Engineer: The target is 1-deoxy-D-xylulose-5-phosphate synthase from Gammaproteobacteria, possibly just one domain, and the binder is a nanobody.

Target sequence: MQSKIMYIELKTDGLRGEGRIGLVKFSKSGSNLYYKNRVFQKNKGMPLKANYFDESSFEDFWVSSPRKDGNDSLFSSTVNVDEDVRIEYWEKIRKLPNLIESTAYKSVGKTKAEREKIEKGLRRRQMDNAWMPN

Starting nanobody: QVQLVESGGGLVQVGGSLRLSCVVSGSISSSYSMGWYRQAPGKRREMVADINSYGFTRYAGSVKGRFTISRDNAKKTSYLQMNNVKPEDTGVYYCRLSSFDLYWGQGTQVTVSS

What is the site like?

Analyst: Target strands supply hydrophobic Ile8, Leu10, Tyr35 and Phe58 alongside charged Arg20, Arg38 and Glu59. Its loops add Asp13, Glu18, Lys36, Asn37, Ser56 and Ser57. The starting nanobody, our first reference, also touches the target's tail around Trp131. Numbering is sequential along each chain, without an antibody scheme. All structures and outcomes here are computed, not measured.

Engineer: Would the nanobody bind better or worse after Leu102Arg?

Analyst: Worse, by prediction. In CDR3, Leu102 rests against target Arg38 and hydrogen-bonds through its backbone to target Asn37. The mutant cannot be placed reliably, but arginine could be repelled by Arg38.

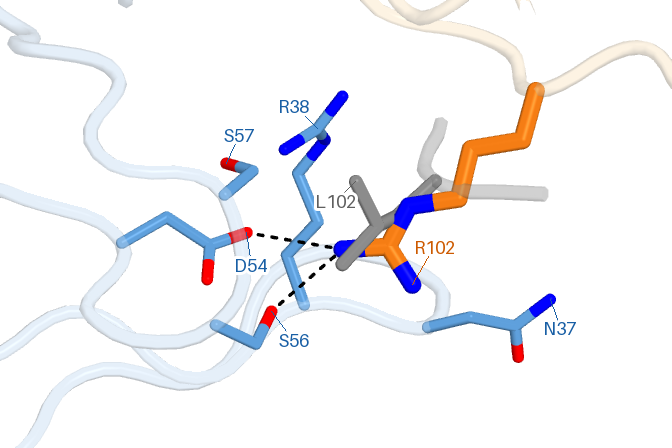
Leu102Arg near target Asn37 and Arg38, with the old side chain gray, the new one orange and target residues blue. Only one of the repeated predictions is pictured each time, with dashes for its possible hydrogen bonds; only those that persist from model to model count as bonds in the text.

Engineer: How does the Arg96Tyr mutant bind compared with the reference?

Analyst: Far more weakly, in the model. Arg96 in CDR3 lies against target Ser57 and hydrogen-bonds to its backbone. Tyrosine's position is uncertain; a rigid, neutral ring probably cannot mimic that flexible, charged donor.

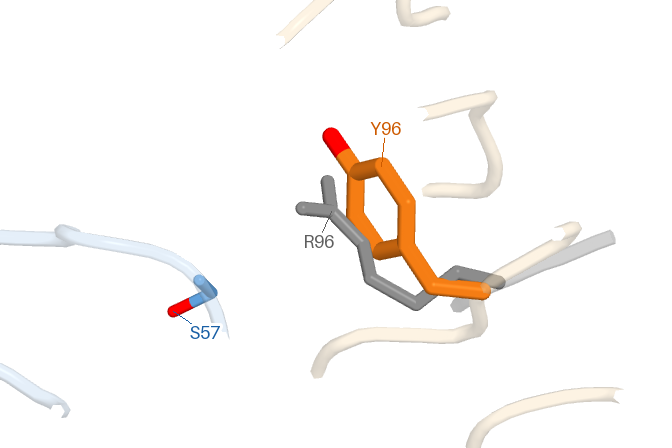
Arg96Tyr beside target Ser57.

Engineer: What is the outlook for complex formation with Ser33Glu+Arg58Lys?

Analyst: It is predicted to be disfavoured. Ser33 in CDR1 only grazes target Glu59 and Trp131, while Arg58 in CDR2 hydrogen-bonds to the backbone of target Ser57 and Phe58 and leans on the tail. No dependable pose emerges. Glutamate might repel Glu59, or lysine might bond less well.

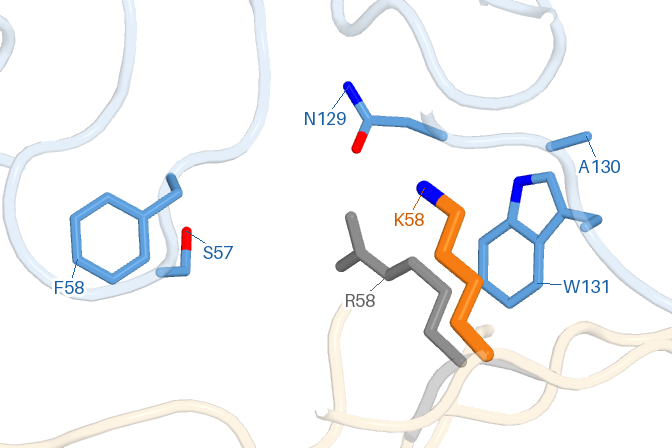
Arg58Lys with target Ser57, Phe58 and Trp131.

Engineer: Would swapping to Ser30Thr+Phe100Gln improve our hit?

Analyst: No, it is a lateral change in the predictions. CDR1 position 30 skims target Glu18 either way. Phe100 in CDR3 covers a patch including target Ile8, Leu10, Arg20 and Tyr35; glutamine keeps only the Arg20 packing and the backbone bond to target Arg38. New framework contacts with target Ser56 and Ser57 may compensate.

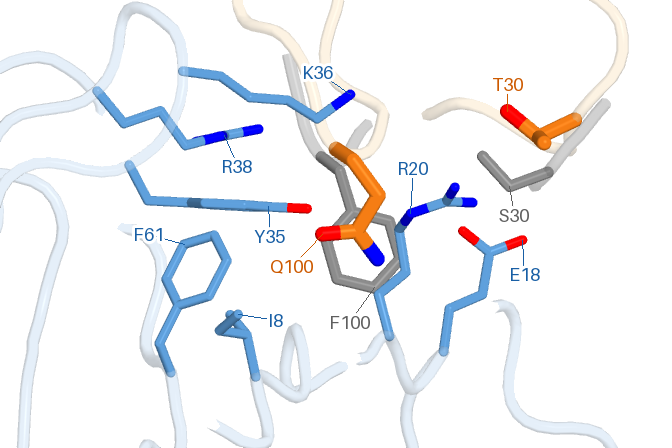
Ser30Thr+Phe100Gln with target Ile8, Glu18, Arg20, Tyr35 and Arg38.

Engineer: What does Phe56Leu do to the strength of the complex?

Analyst: It is predicted to weaken it. Phe56 in CDR2 sits against target Trp131, Met132 and Pro133. The mutant's pose is unresolved, though this tail-bound arrangement may depend on the broad ring.

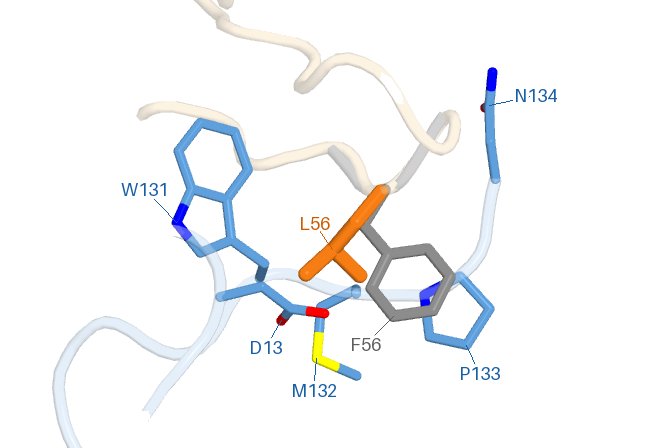
Phe56Leu laid onto the earlier pose, near target Trp131, Met132 and Pro133.

Engineer: Would you expect Asp50Gly+Asp101Phe to help engagement?

Analyst: No, it should hinder it. Asp50 in CDR2 touches target Trp131, and Asp101 in CDR3 meets target Lys36 and hydrogen-bonds to the Asn37 backbone. The mutant has no trustworthy placement. Losing an acid beside Lys36 may hurt, but so may the glycine.

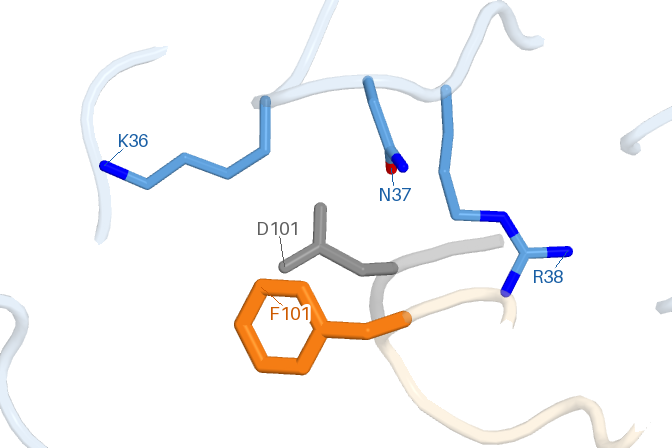
Asp101Phe beside target Lys36, Asn37 and Arg38.

Engineer: Is binding better or worse after Ser30Arg+Arg58Asp?

Analyst: Much worse, as modelled, with no clear pose. Ser30 hardly reaches target Glu18 and Arg20, so I suspect position 58, where aspartate cannot donate arginine's hydrogen bonds to the target backbone. Neither substitution is isolated, though.

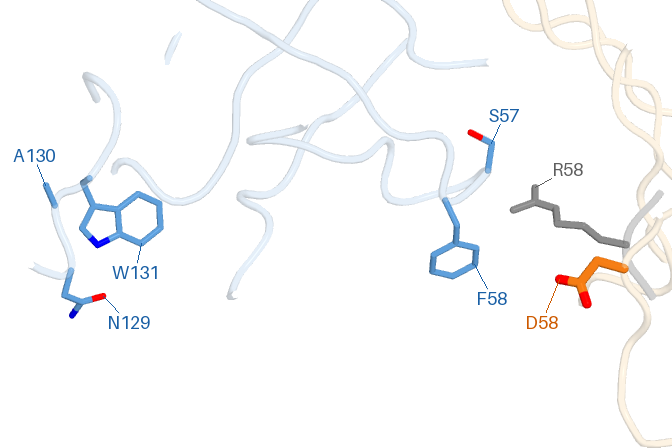
Arg58Asp with target Ser57, Phe58 and Trp131.

Engineer: How does Ser31Lys+Leu102His compare with the reference?

Analyst: It is predicted to bind far more weakly. Ser31 in CDR1 hydrogen-bonds to target Glu18, and Leu102 lies on target Arg38. Lysine may be too long or histidine too polar; without a credible pose, I cannot say which.

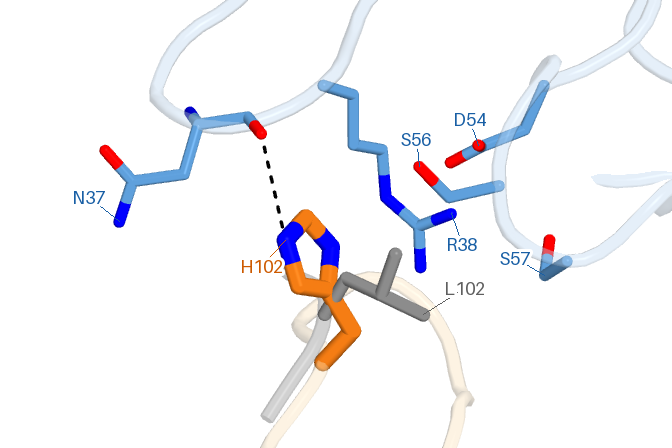
Leu102His near target Asn37 and Arg38.

Engineer: What do you predict for complex formation with Arg96Glu?

Analyst: It should be strongly disfavoured. The mutant's placement is uncertain, but glutamate cannot donate Arg96's bond to target Ser57, and it would bring negative charge near target Glu59. Together with the tyrosine result, this suggests the position needs a positive donor.

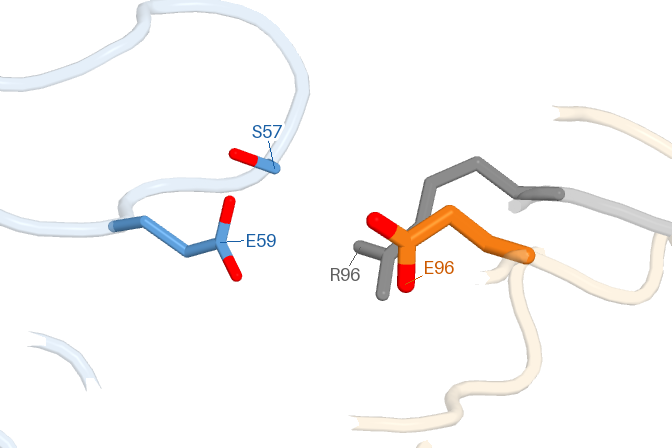
Arg96Glu near target Ser57 and Glu59.

Engineer: Would Thr57Val be an improvement?

Analyst: No, the model puts it about level, so the reference stays. Both residues at this CDR2 position touch target Asn134 and bond backbone to backbone with target Met132. The hydroxyl seems dispensable.

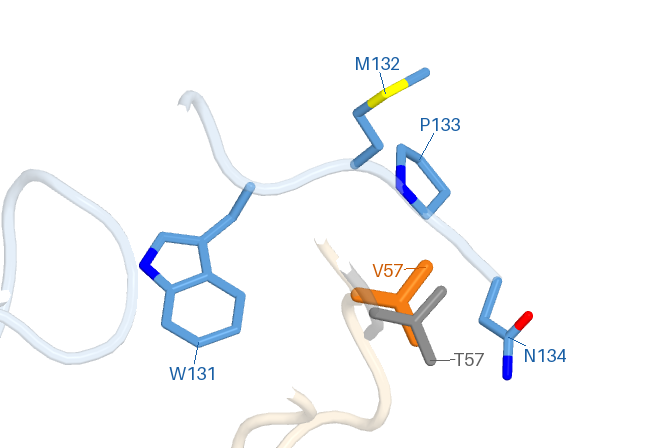
Thr57Val beside target Met132 and Asn134.

Engineer: How does Asp101Glu affect the strength of the complex?

Analyst: It is predicted to strengthen it, and the mutant becomes the reference. Glutamate stays against target Lys36 but gives up aspartate's contacts with Asn37, while binder Arg96 gains a salt bridge to target Glu59. The longer acid may let CDR3 settle into better charge pairing, although binder Ser31 and Arg58 lose backbone bonds to the target.

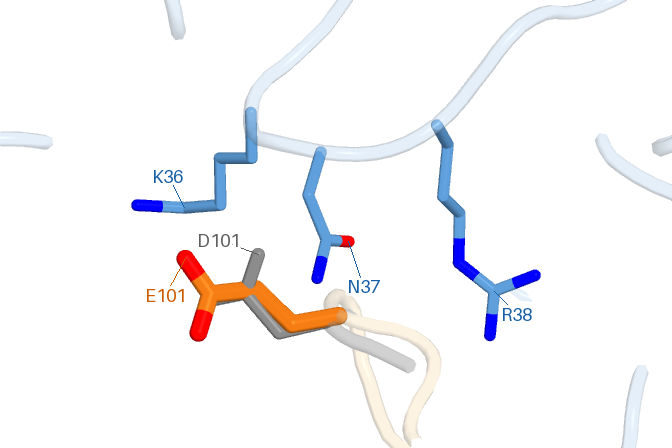
Asp101Glu with target Lys36, Asn37 and Arg38.

Engineer: Would Tyr54Arg+Phe56Ile help the nanobody engage?

Analyst: Yes, it should help, and both CDR2 substitutions join Glu101 in the reference. Tyr54 rests on target Asp13, whereas arginine only brushes it, and Ile56 gives up the tail contacts. Binder Ser53 gains a backbone hydrogen bond to Asp13. Perhaps CDR2 now favours that acidic loop over the tail, which could make the ring at 56 unnecessary, but I cannot divide the credit.

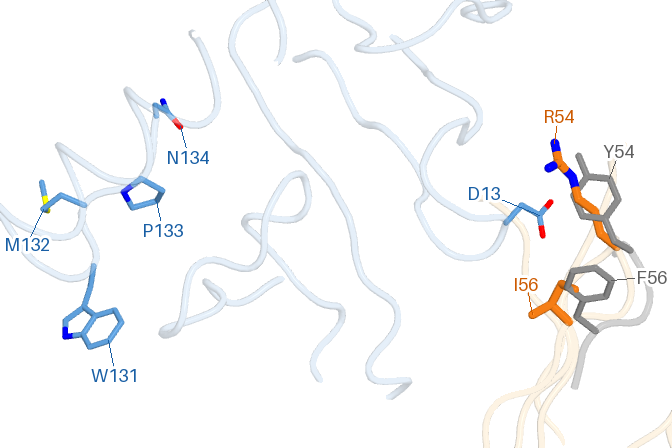
Tyr54Arg+Phe56Ile with target Asp13, Trp131, Met132 and Pro133.

Engineer: Would binding be better or worse after Arg58Val?

Analyst: Far worse, the prediction says. Arg58 now only grazes target Phe58 and valine makes no lasting contact, so direct contacts do not explain it. Binder Ser53 loses its bonds to target Asp13, hinting that arginine supports CDR2 indirectly.

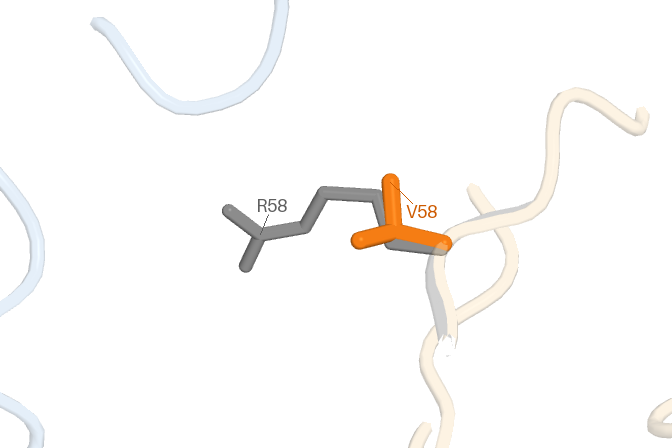
Arg58Val, with the old binder laid onto the new pose and no target residue close enough to draw.

Engineer: Describe how Ser31Asp+Ser53Asn binds relative to the reference.

Analyst: About equally, by prediction, so it is not carried forward. Ser31's faint contacts and Ser53's bonds to target Asp13 disappear, as does binder Arg96's salt bridge. However, binder Arg54 forms a salt bridge with Asp13, perhaps an alternative grip on that loop.

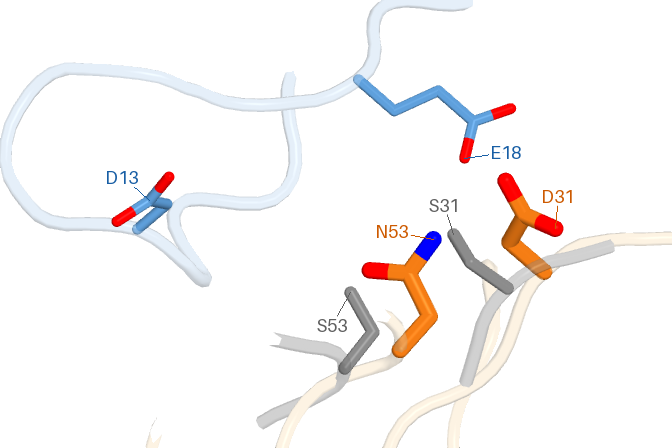
Ser31Asp+Ser53Asn near target Asp13 and Glu18.

Engineer: And complex formation with Asn52His+Phe100Ile?

Analyst: It is predicted to be heavily disfavoured. Asn52 in CDR2 hydrogen-bonds to the target Thr12 backbone and lies against Asp13; histidine scarcely reaches either, and binder Ser53's bonds vanish too. Ile100 keeps target Ile8, Leu10 and Arg20 but loses Tyr35 and Phe61, among others. Either could matter, especially the CDR2 loss, given the earlier tolerance of Gln100.

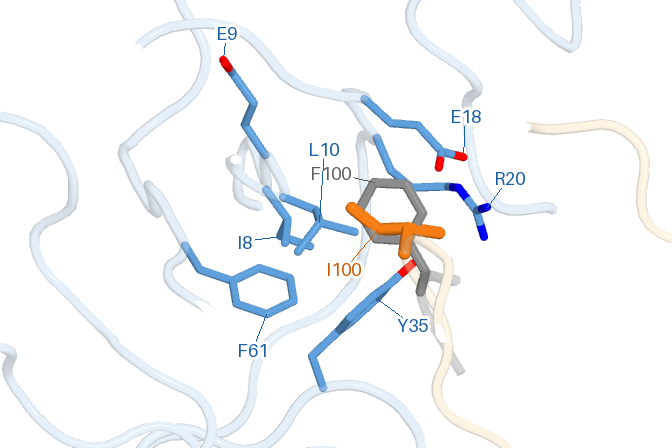
Phe100Ile with target Ile8, Leu10, Arg20, Tyr35 and Phe61.

Engineer: Would Leu102His alone improve our hit?

Analyst: No, it is a large predicted setback. Histidine still touches target Arg38, but the backbone bond to target Asn37 goes and the pose shifts. Binder Ser31 gains contacts around target Leu10, while framework Tyr37 leaves target Ser57 and Phe58. Leucine's nonpolar shape seems to keep the nanobody seated.

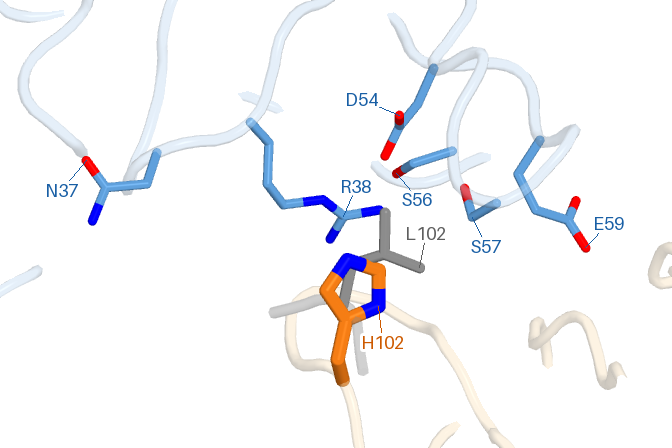
Leu102His with target Asn37, Arg38 and Ser57.

Engineer: What does Phe100His+Leu102Gly do to the complex?

Analyst: It weakens it greatly, in the model. His100 keeps much of the packing and hydrogen-bonds to the target Glu18 backbone, but loses Tyr35 and Phe61. Gly102 drops the bond to target Asn37 and hardly meets Arg38, which now sits near binder Arg96's like charge. Removing leucine is a plausible cause, though not isolated here.

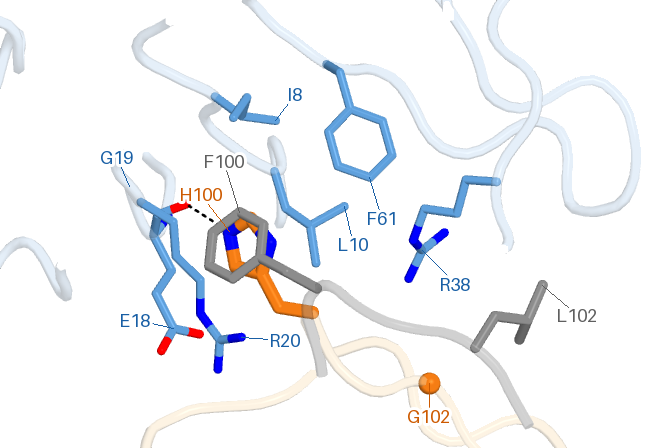
Phe100His+Leu102Gly with target Ile8, Leu10, Glu18, Arg20 and Arg38.

Engineer: Which design comes out best overall?

Analyst: Tyr54Arg+Phe56Ile+Asp101Glu. It is predicted to bind far better than the start, with moderate confidence in its interface.

Final nanobody: QVQLVESGGGLVQVGGSLRLSCVVSGSISSSYSMGWYRQAPGKRREMVADINSRGITRYAGSVKGRFTISRDNAKKTSYLQMNNVKPEDTGVYYCRLSSFELYWGQGTQVTVSS

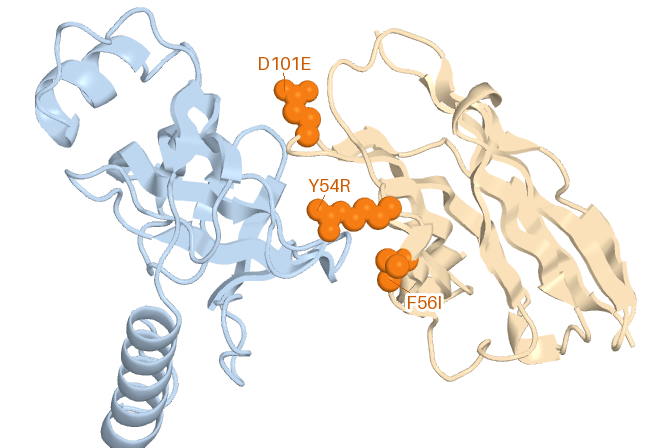
The final complex, with the target pale blue, the binder pale orange and side chains that differ from the start as orange spheres.

Engineer: So what does this target want from a binder?

Analyst: The predictions favour an interface centred on CDR3: Arg96 paired with target Glu59, Glu101 paired with target Lys36, and Leu102 against target Arg38, with backbone bonds to target Asn37 and Arg38. Binder Phe100 covers the patch around target Ile8, Leu10 and Tyr35, although glutamine is tolerated in one pairing. Framework Tyr37 and Met47 cover target Phe58.

In CDR2, they favour small polar Asn52 and Ser53 at the target's Thr12–Asp13 loop, with Arg54 and Ile56 taken together; contact with the target's tail appears optional. They argue for keeping binder Arg58 despite its slight contact, and for avoiding tyrosine or an acid at 96 and arginine or histidine at 102.